Q: The target is a transmembrane protein from Alphaproteobacteria, possibly just one domain of it: MAAASSGQTTAQAVHAFWFEEATPEQWFVRDRAFDRAISERFGAAHQAACEARLDDWQATARGALALILLLDQFSRNIYRDDARAFAQDVLALEAAKQALARSFDQHRPDREKAFFYMPFMHSENLTVQEQSVALFKANQPASDNLRYAIEHHEIIAQFGRFPHRNQVLGRPSTPEEIAFLDAGGFNP

The starting nanobody, numbered sequentially along its chain: EVQLLESGGGLVQPGGSLRLSCAASGRLSRFGTLAWFRQAPGKERELVSEIPGGRSIKYADSVKGRFTISRDNSKNTLYLQMNSLKPEDTAVYYCNAVRNFFPESYDYWGQGTLVTVSS

A model of the two together, with the target as the first chain:
């Protein structure tokens, strides 16, 4: 049911949007109409997640995943070219750690499992990046997502940060980081 | 450094046609989303058309049926064919290319080319 102001979006609605309505292309490639749809439909739920008002979603595997999606993925869809895309990464990582402590990922389809682990992959901390690679290697060794995790780890190992974030975070890029961005990263 | 250079703008009468080109200094195929934007005097910049990296080409409602976006990866060039031009299409047109760093991205912008539609 949808309560008017505080319950308009359910964990199921977020989960269904991402895994049933969206295509994998929309996950991987910038699509401005897709971003706008997320902002219009889920902006209020995203704000509630940022304010820790959706913690009860963590009671189930699907609810925990929906919360992680709001904090980790939808932040990036809502805030393109904006430092706020990354502002909830600490909360997303904590939600992911709690979900994994309860094994909420272990019986989910591979594509859902990946989104439990992605907050680890988005960290600028090398130890967390090592955890990311270990998670994908243990749970999805044959997937493209392991390749992505290794690439993210290598970026942090080399630069200590993600150079593509520098402009929106107001961080001056080094010549080496500029060369990396212009070459298209490790996968030109 | 990756650069985007627009050309093909100019003065045209209502009902006329123009083809804009955007030459990329790097490989165009490395960009996930390619787009044209425009900015009329005193207005916000707006999306005209985009090619997200799959196939779902999008057009602003005001240009559907009149404008066609396309790309030629062998020439590293993005095009905008503009037919049945109206005075309302007068604007500076900007090329935009998005490089993906899944699930994040980085934008490149051209300097723009002026299109003036007047009788």
């Amino acid at each position: 049911m949808a309560a008017a102001s505080s319950g308009q979006t359910t964990a199921q609605a977020v989960h269904a949007f991402w895994f049933e309505e969206a295509t994998p292309e929309q996950w991987f490639v910038r699509d401005r109409a897709f971003d706008r749809a997320i902002s219009e439909r889920f902006g209020a739920a995203h704000q509630a997640a940022c304010e820790a008002r959706l913690d009860d979603w963590q009671a189930t595997a699907r609810g925990a995943l929906a919360l992680i999606l709001l904090l980790d993925q939808f932040s990036r869809n809502i805030y393109r070219d904006d430092a706020r895309a990354f502002a909830q990464d600490v909360l997303a990582l904590e939600a992911a750690k709690q979900a994994l402590a309860r094994s909420f990922d272990q019986h989910r389809p591979d594509r859902e499992k990946a989104f439990f682990y992605m907050p680890f992959m988005h960290s600028e901390n090398l130890t967390v990046q090592e955890q990311s690679v270990a998670l994908f290697k243990a749970n999805q060794p044959a997937s493209d997502n392991l390749r992505y995790a290794i690439e993210h780890h290598e970026i942090i190992a080399q630069f200590g940060r993600f150079p593509h974030r520098n402009q929106v975070l107001g961080r001056p890029s080094t010549p080496e980081e500029i060369a990396f961005l212009d070459a298209g990263g490790f996968n030109p | 450094e990756v650069q985007l250079l627009e050309s093909g703008g100019g003065l045209v009468q209502p009902g006329g046609s123009l083809r804009l080109s955007c030459a990329a200094s790097g490989r165009l195929s490395r960009f996930g989303t390619l787009a044209w934007f425009r900015q009329a005097p005193g207005k916000e910049r707006e999306l005209v058309s985009e090619i997200p990296g799959g196939r779902s080409i999008k057009y602003a409602d005001s240009v559907k049926g009149r404008f066609t976006i396309s790309r030629d990866n062998s020439k590293n060039t993005l095009y905008l064919q503009m037919n049945s031009l109206k005075p309302e299409d007068t604007a500076v047109y900007y090329c935009n290319a998005v490089r993906n760093f899944f699930p994040e991205s980085y934008d490149y912008w051209g300097q723009g080319t002026l299109v003036t539609v007047s009788s």

A: All structures here are models, and every effect on binding is computed rather than measured.

Q: What does V98P/R99H/Y106T do in the nanobody's CDR3?

A: It is predicted to weaken binding greatly, so the starting design remains the parent. There, V98 rests against target R30, R99 against target G184, and Y106 hydrogen-bonds to target Q167. The candidate cannot be placed reliably, and no single substitution can be blamed.

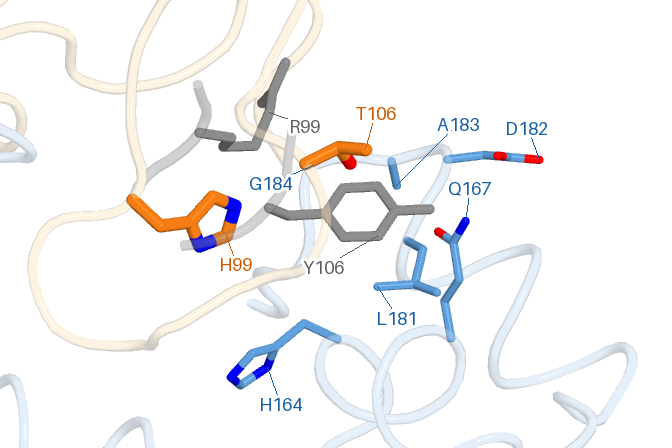
R99H and Y106T near target Q167 and G184, with old side chains gray, new ones orange and target residues blue. Here and below, any dashes link polar atoms that lie close in one sampled model; the description keeps to bonds found in a majority of the models.

Q: And P103S, in the same loop?

A: Predicted affinity is higher, and this becomes the parent. Proline lies against target Q73, R76 and H122, whereas serine touches target F28 and hydrogen-bonds to H122. A small hydroxyl may suit this largely polar site better than a ring that cannot donate hydrogen bonds.

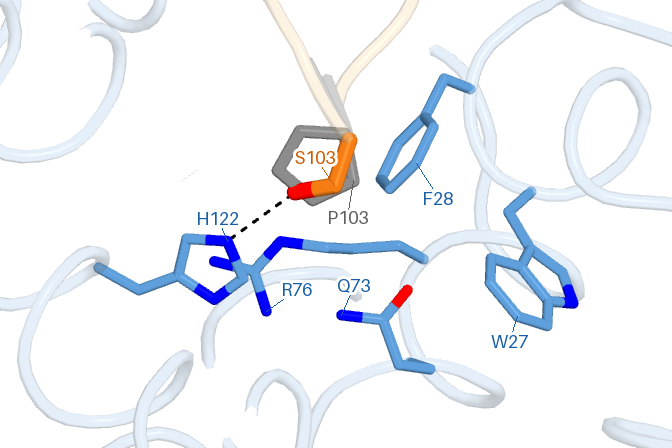
P103S with target F28, Q73, R76 and H122.

Q: How does G53N/E104D fare?

A: It outperforms the parent in silico and replaces it. Position 53, in CDR2, only grazes the target either way. In CDR3, the shorter D104 keeps glutamate's salt bridges to target R76 and R165 and its hydrogen bond to H164, while binder S103 switches its hydrogen bond to target Q73. A shorter acid may seat the loop better, though neither substitution is tested alone.

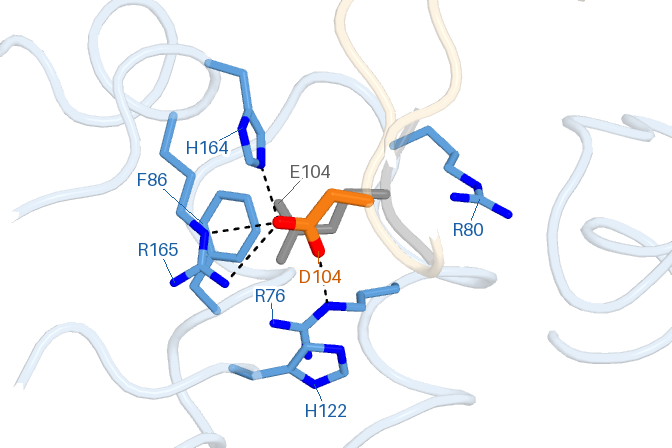
E104D among target R76, H164 and R165.

Q: What about S103G?

A: Predicted affinity is far lower, with no dependable bound structure, so serine stays. Glycine lacks the hydroxyl that bonds to target Q73. Since proline also lacks it yet gives a modelled complex, added flexibility or lost bulk may matter too.

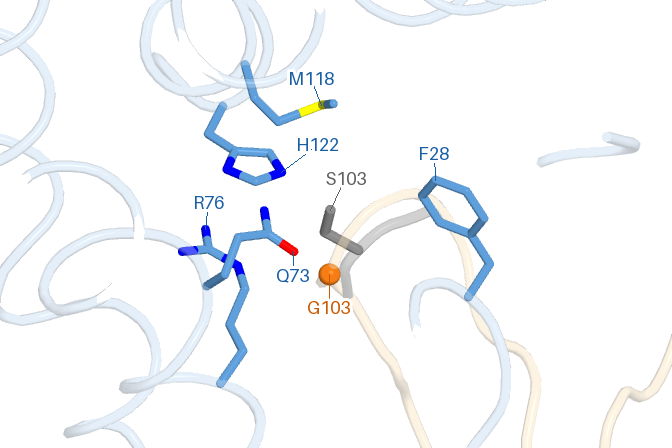
S103G near target F28, Q73 and H122.

Q: What happens with G32S in CDR1?

A: It is expected to hurt and is dropped. Glycine skims target V29, and serine skims V29 and R30. Binder N100 loses its contact with V29 and trades a hydrogen bond to the target's R30 backbone for one to F28, so the added side chain may disturb CDR3 indirectly.

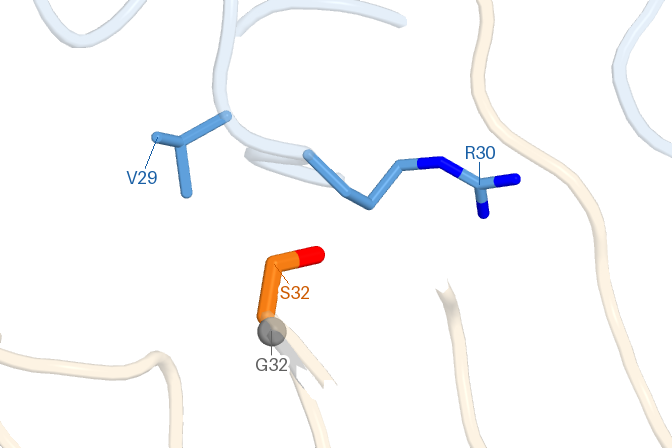
G32S beside target V29 and R30.

Q: How does K58Y/F101Y/F102Y compare?

A: This set is predicted to strengthen binding and is carried forward. The nanobody settles differently, and CDR2 position 58 exchanges a salt bridge with target D31 for contact with target R32. Y101 moves from the target's H152, I155 and H164 to M121 and Y148, while Y102 lies against W27, F28, F115 and M118.

Both new CDR3 hydroxyls hydrogen-bond to target N145. Tyrosine plausibly suits a hydrophobic pocket with a polar partner, but the credit belongs to the whole set.

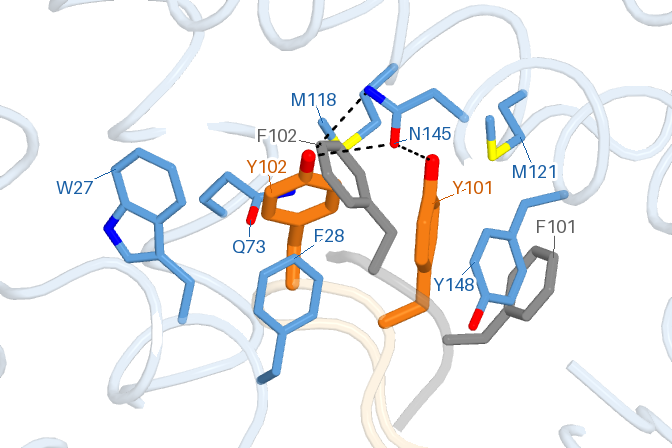
F101Y and F102Y near target F28, M118, N145 and Y148, with the old binder laid onto the new pose.

Q: What does R30S do in the nanobody's CDR1?

A: It is expected to help, and the parent now includes it. Arginine hydrogen-bonds to target N187, serine makes no lasting contact, and binder R99 loses a hydrogen bond to the target's F186 backbone. These losses do not explain the gain.

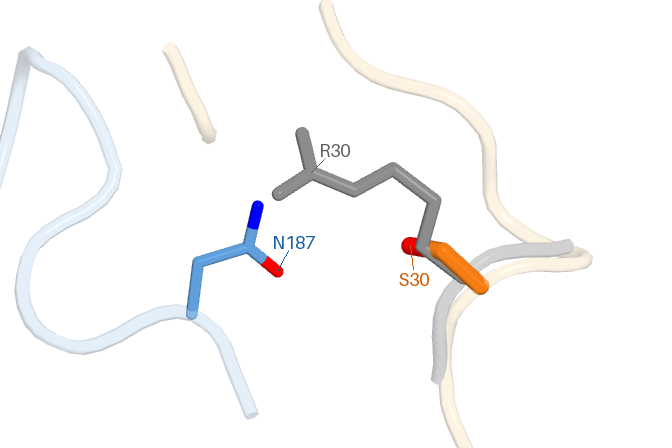
Binder R30S with target N187.

Q: And N100F in CDR3?

A: The candidate underperforms in silico, so asparagine stays. N100 touches target F28 and R30 and hydrogen-bonds to the R30 backbone. Phenylalanine also reaches target V29 and R80 but cannot make that bond, and binder T33 loses its own bond to the same backbone. Broader contact apparently does not repay these polar losses.

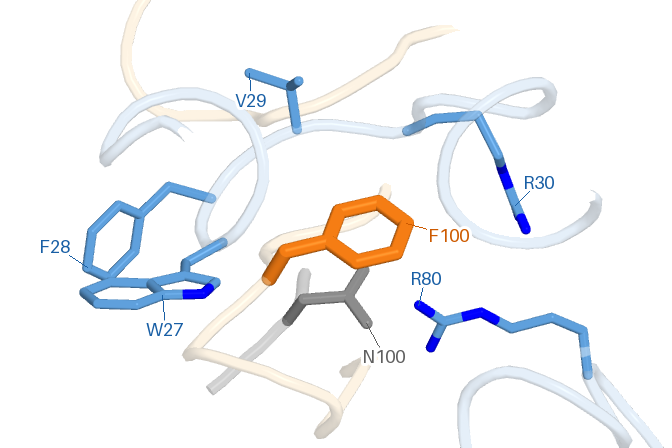
N100F against target F28, V29, R30 and R80.

Q: What is the effect of Y102S?

A: Predicted affinity is lower, and the parent stands. Tyrosine nestles among target W27, F28, F115 and M118 and bonds to N145, while serine merely brushes F28, M118, M121 and H152. A hydroxyl without the ring probably leaves this hydrophobic pocket underfilled.

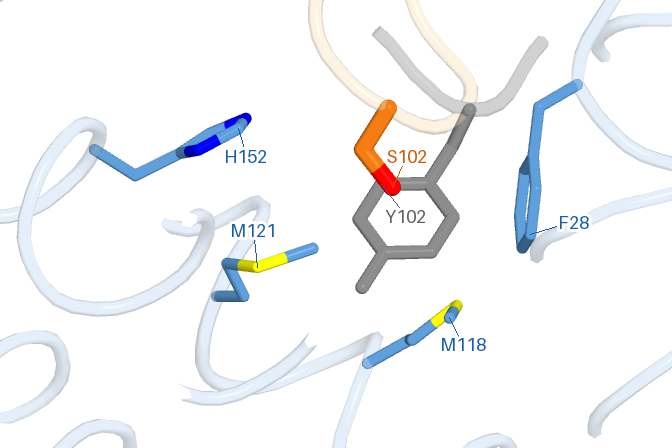
Y102S near target F28, M118, M121 and H152, with the old binder laid onto the new pose.

Q: What about Y58K/Y101R/Y106F?

A: It underperforms badly in silico, yields no trustworthy complex and is discarded. In the parent, Y58 meets target R32, Y101 meets M121, Y148 and N145, and Y106 meets H152, H164 and F186. Putting a charged arginine in the largely hydrophobic site of Y101 could be costly, but that substitution is not isolated.

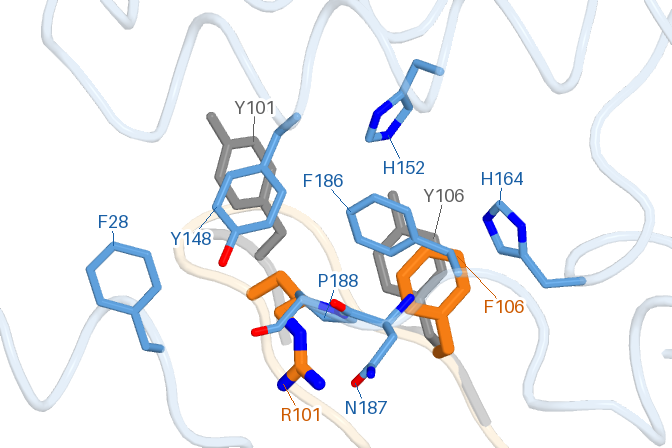
Y101R and Y106F near target Y148, H152, H164 and F186, with the variant laid onto the parent's pose.

Q: How does V98A fare?

A: It is predicted to strengthen binding and joins the parent. Valine presses against target R30, which alanine only grazes, and binder S105 loses a hydrogen bond to target R80. Less bulk may give the arginine room, although the contacts show no clear cause.

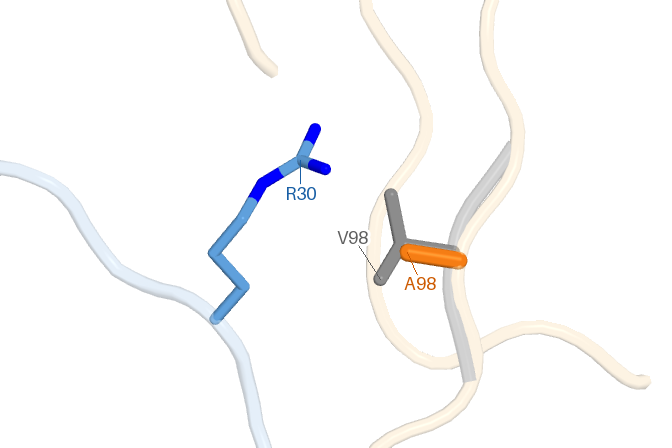
V98A beside target R30.

Q: And S105L, further along CDR3?

A: Predicted affinity is much lower, so serine is kept. It sits lightly near target R30, R80 and H164, whereas leucine leans on R30. Binder N100 loses its hydrogen bond to the R30 backbone, and framework W109 loses target D81 and Q167. A bulky hydrophobic group may crowd this charged patch.

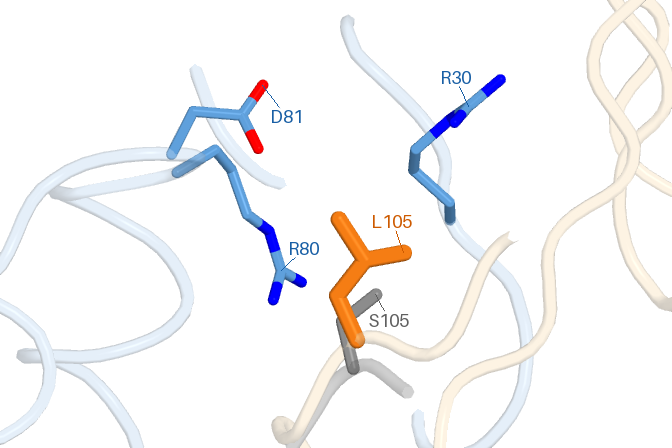
S105L among target R30, R80 and D81.

Q: What does E50L do in CDR2?

A: It is expected to hurt severely and is not adopted. Despite lying near the like-charged target D31, glutamate forms a salt bridge with target R30 and a hydrogen bond to the R32 backbone. Leucine can make neither, which may be why no convincing complex emerges.

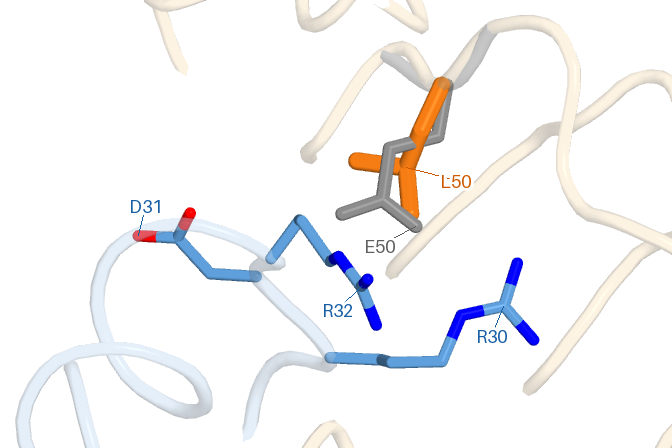
E50L near target R30, D31 and R32, with the variant laid onto the parent's pose.

Q: How does Y58M/Y101H compare?

A: The pair is predicted to weaken binding sharply, so both tyrosines stay. Methionine still touches target R32, but H101 lies against target H164, giving up tyrosine's contacts with F28, M121, Y148 and N145. That departure is the likelier cause, though the two substitutions are not separated.

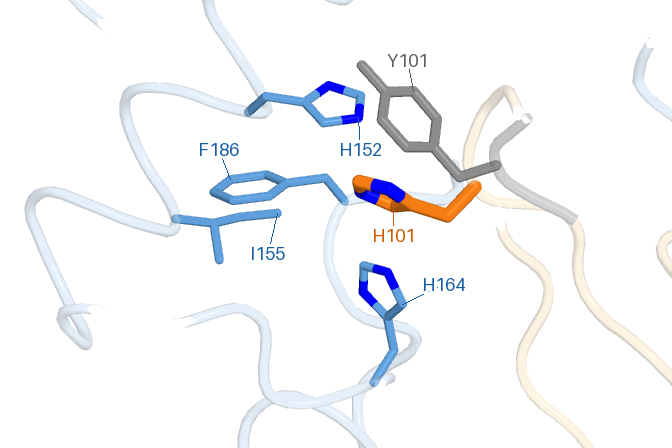
Y101H near target H152, H164 and F186, with the old binder laid onto the new pose.

Q: What about Y106F alone?

A: Predicted affinity is essentially unchanged, and the parent is retained. Phenylalanine keeps the contacts with target H164 and F186 and loses the hydrogen bond to H152, so the hydroxyl seems dispensable. This also suggests that the large drop with Y58K/Y101R/Y106F stems mainly from the other two substitutions.

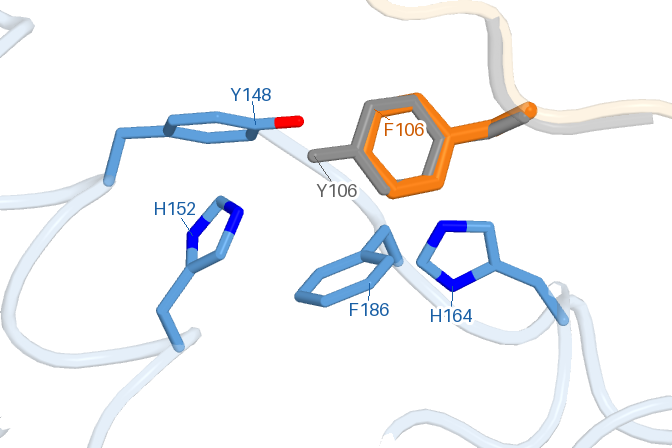
Y106F with target H152, H164 and F186.

Q: And E50Y?

A: It underperforms by a wide margin in silico, so glutamate stays. The nanobody repositions, with tyrosine against target E25 and V29 instead of bonding to R30 and R32, and binder T33 loses its hold on target R30. Together with E50L, this suggests the position needs its carboxylate.

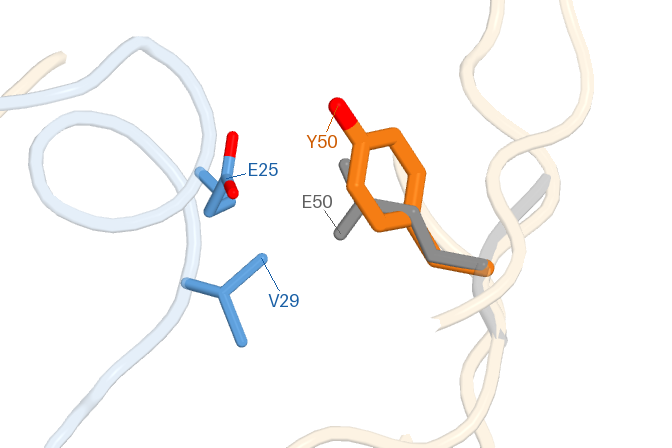
E50Y beside target E25 and V29, with the old binder laid onto the new pose.

Q: What happens with Y58K/Y101F/Y102F?

A: Predicted affinity is far lower, and the parent is unchanged. This reverses the earlier tyrosine set, and the binding orientation changes. K58 regains its salt bridge with target D31, F101 moves to target H164 and G185, and F102 stays near F28 and M118. Both hydrogen bonds to target N145 vanish, as does binder E50's salt bridge with target R30, supporting the value of the tyrosines as a group.

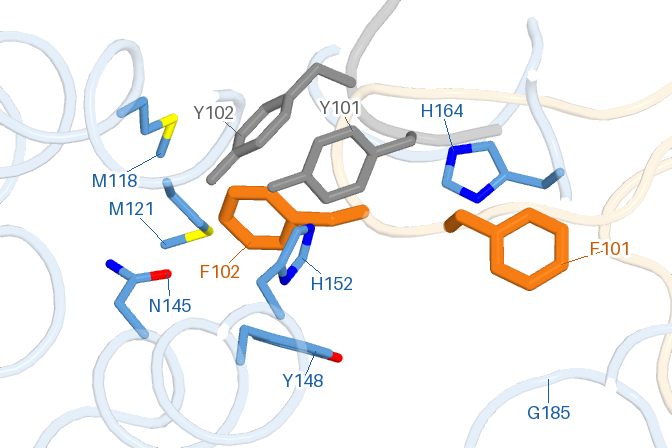
Y101F and Y102F near target M118, N145, Y148 and H164, with the old binder laid onto the new pose.

Q: And Y102W?

A: It is predicted to weaken binding greatly, so tyrosine stays. Tryptophan keeps the contacts with target W27, F28, F115 and M118 and adds Y148 and a backbone hydrogen bond to W27, but it touches N145 without bonding to it. The lost bond or the larger ring may be responsible; the contacts alone do not explain so large a drop.

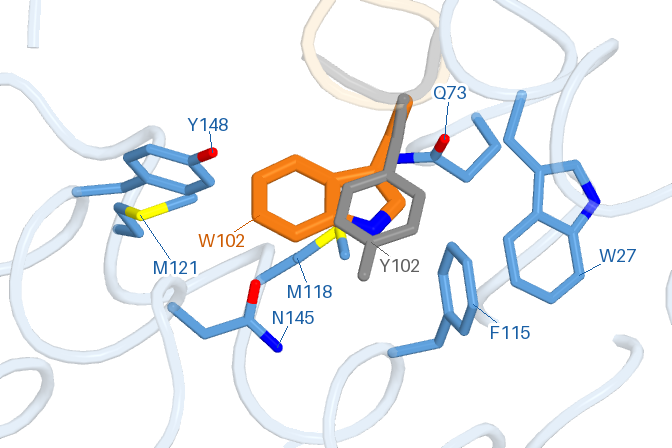
Y102W among target W27, F115, M118, N145 and Y148.

Q: Which design is best overall?

A: The parent carrying R30S/G53N/K58Y/V98A/F101Y/F102Y/P103S/E104D, whose predicted affinity is far higher than the starting design's and whose interface is modelled with confidence: EVQLLESGGGLVQPGGSLRLSCAASGRLSSFGTLAWFRQAPGKERELVSEIPNGRSIYYADSVKGRFTISRDNSKNTLYLQMNSLKPEDTAVYYCNAARNYYSDSYDYWGQGTLVTVSS

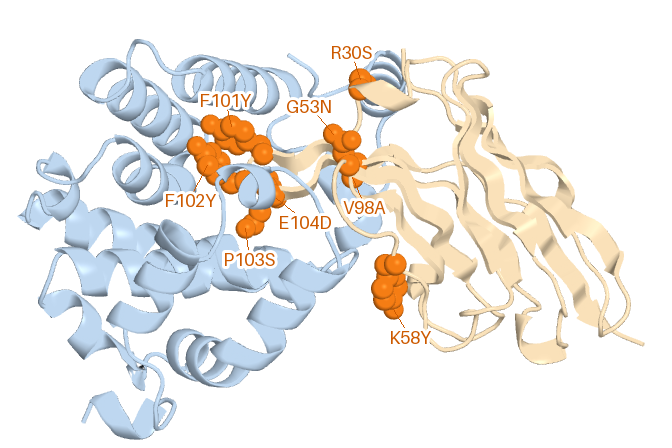
The final complex, with the target pale blue, the binder pale orange and side chains that differ from the start as orange spheres.

Q: What does this target want from a binder?

A: The predictions favor tyrosines at binder positions 101 and 102, with their rings in the pocket formed by target W27, F28, F115, M118, M121 and Y148 and their hydroxyls reaching N145. Beside them, they favor a small polar S103 for target Q73 and N77, and an acidic D104 for R76. Along the target's R30 to R32 stretch, they favor the carboxylate of binder E50, the hydrogen-bonding N100 and, as part of the tyrosine set, Y58. Either tyrosine or phenylalanine serves at binder position 106, against target H164 and F186.

They also favor keeping binder positions 32, 98 and 105 small, and serine over arginine at binder position 30. The substitutions to avoid are those that remove the charge at 50, put glycine at 103, bring hydrophobic bulk to 100 or 105, or make 102 much smaller or larger than tyrosine.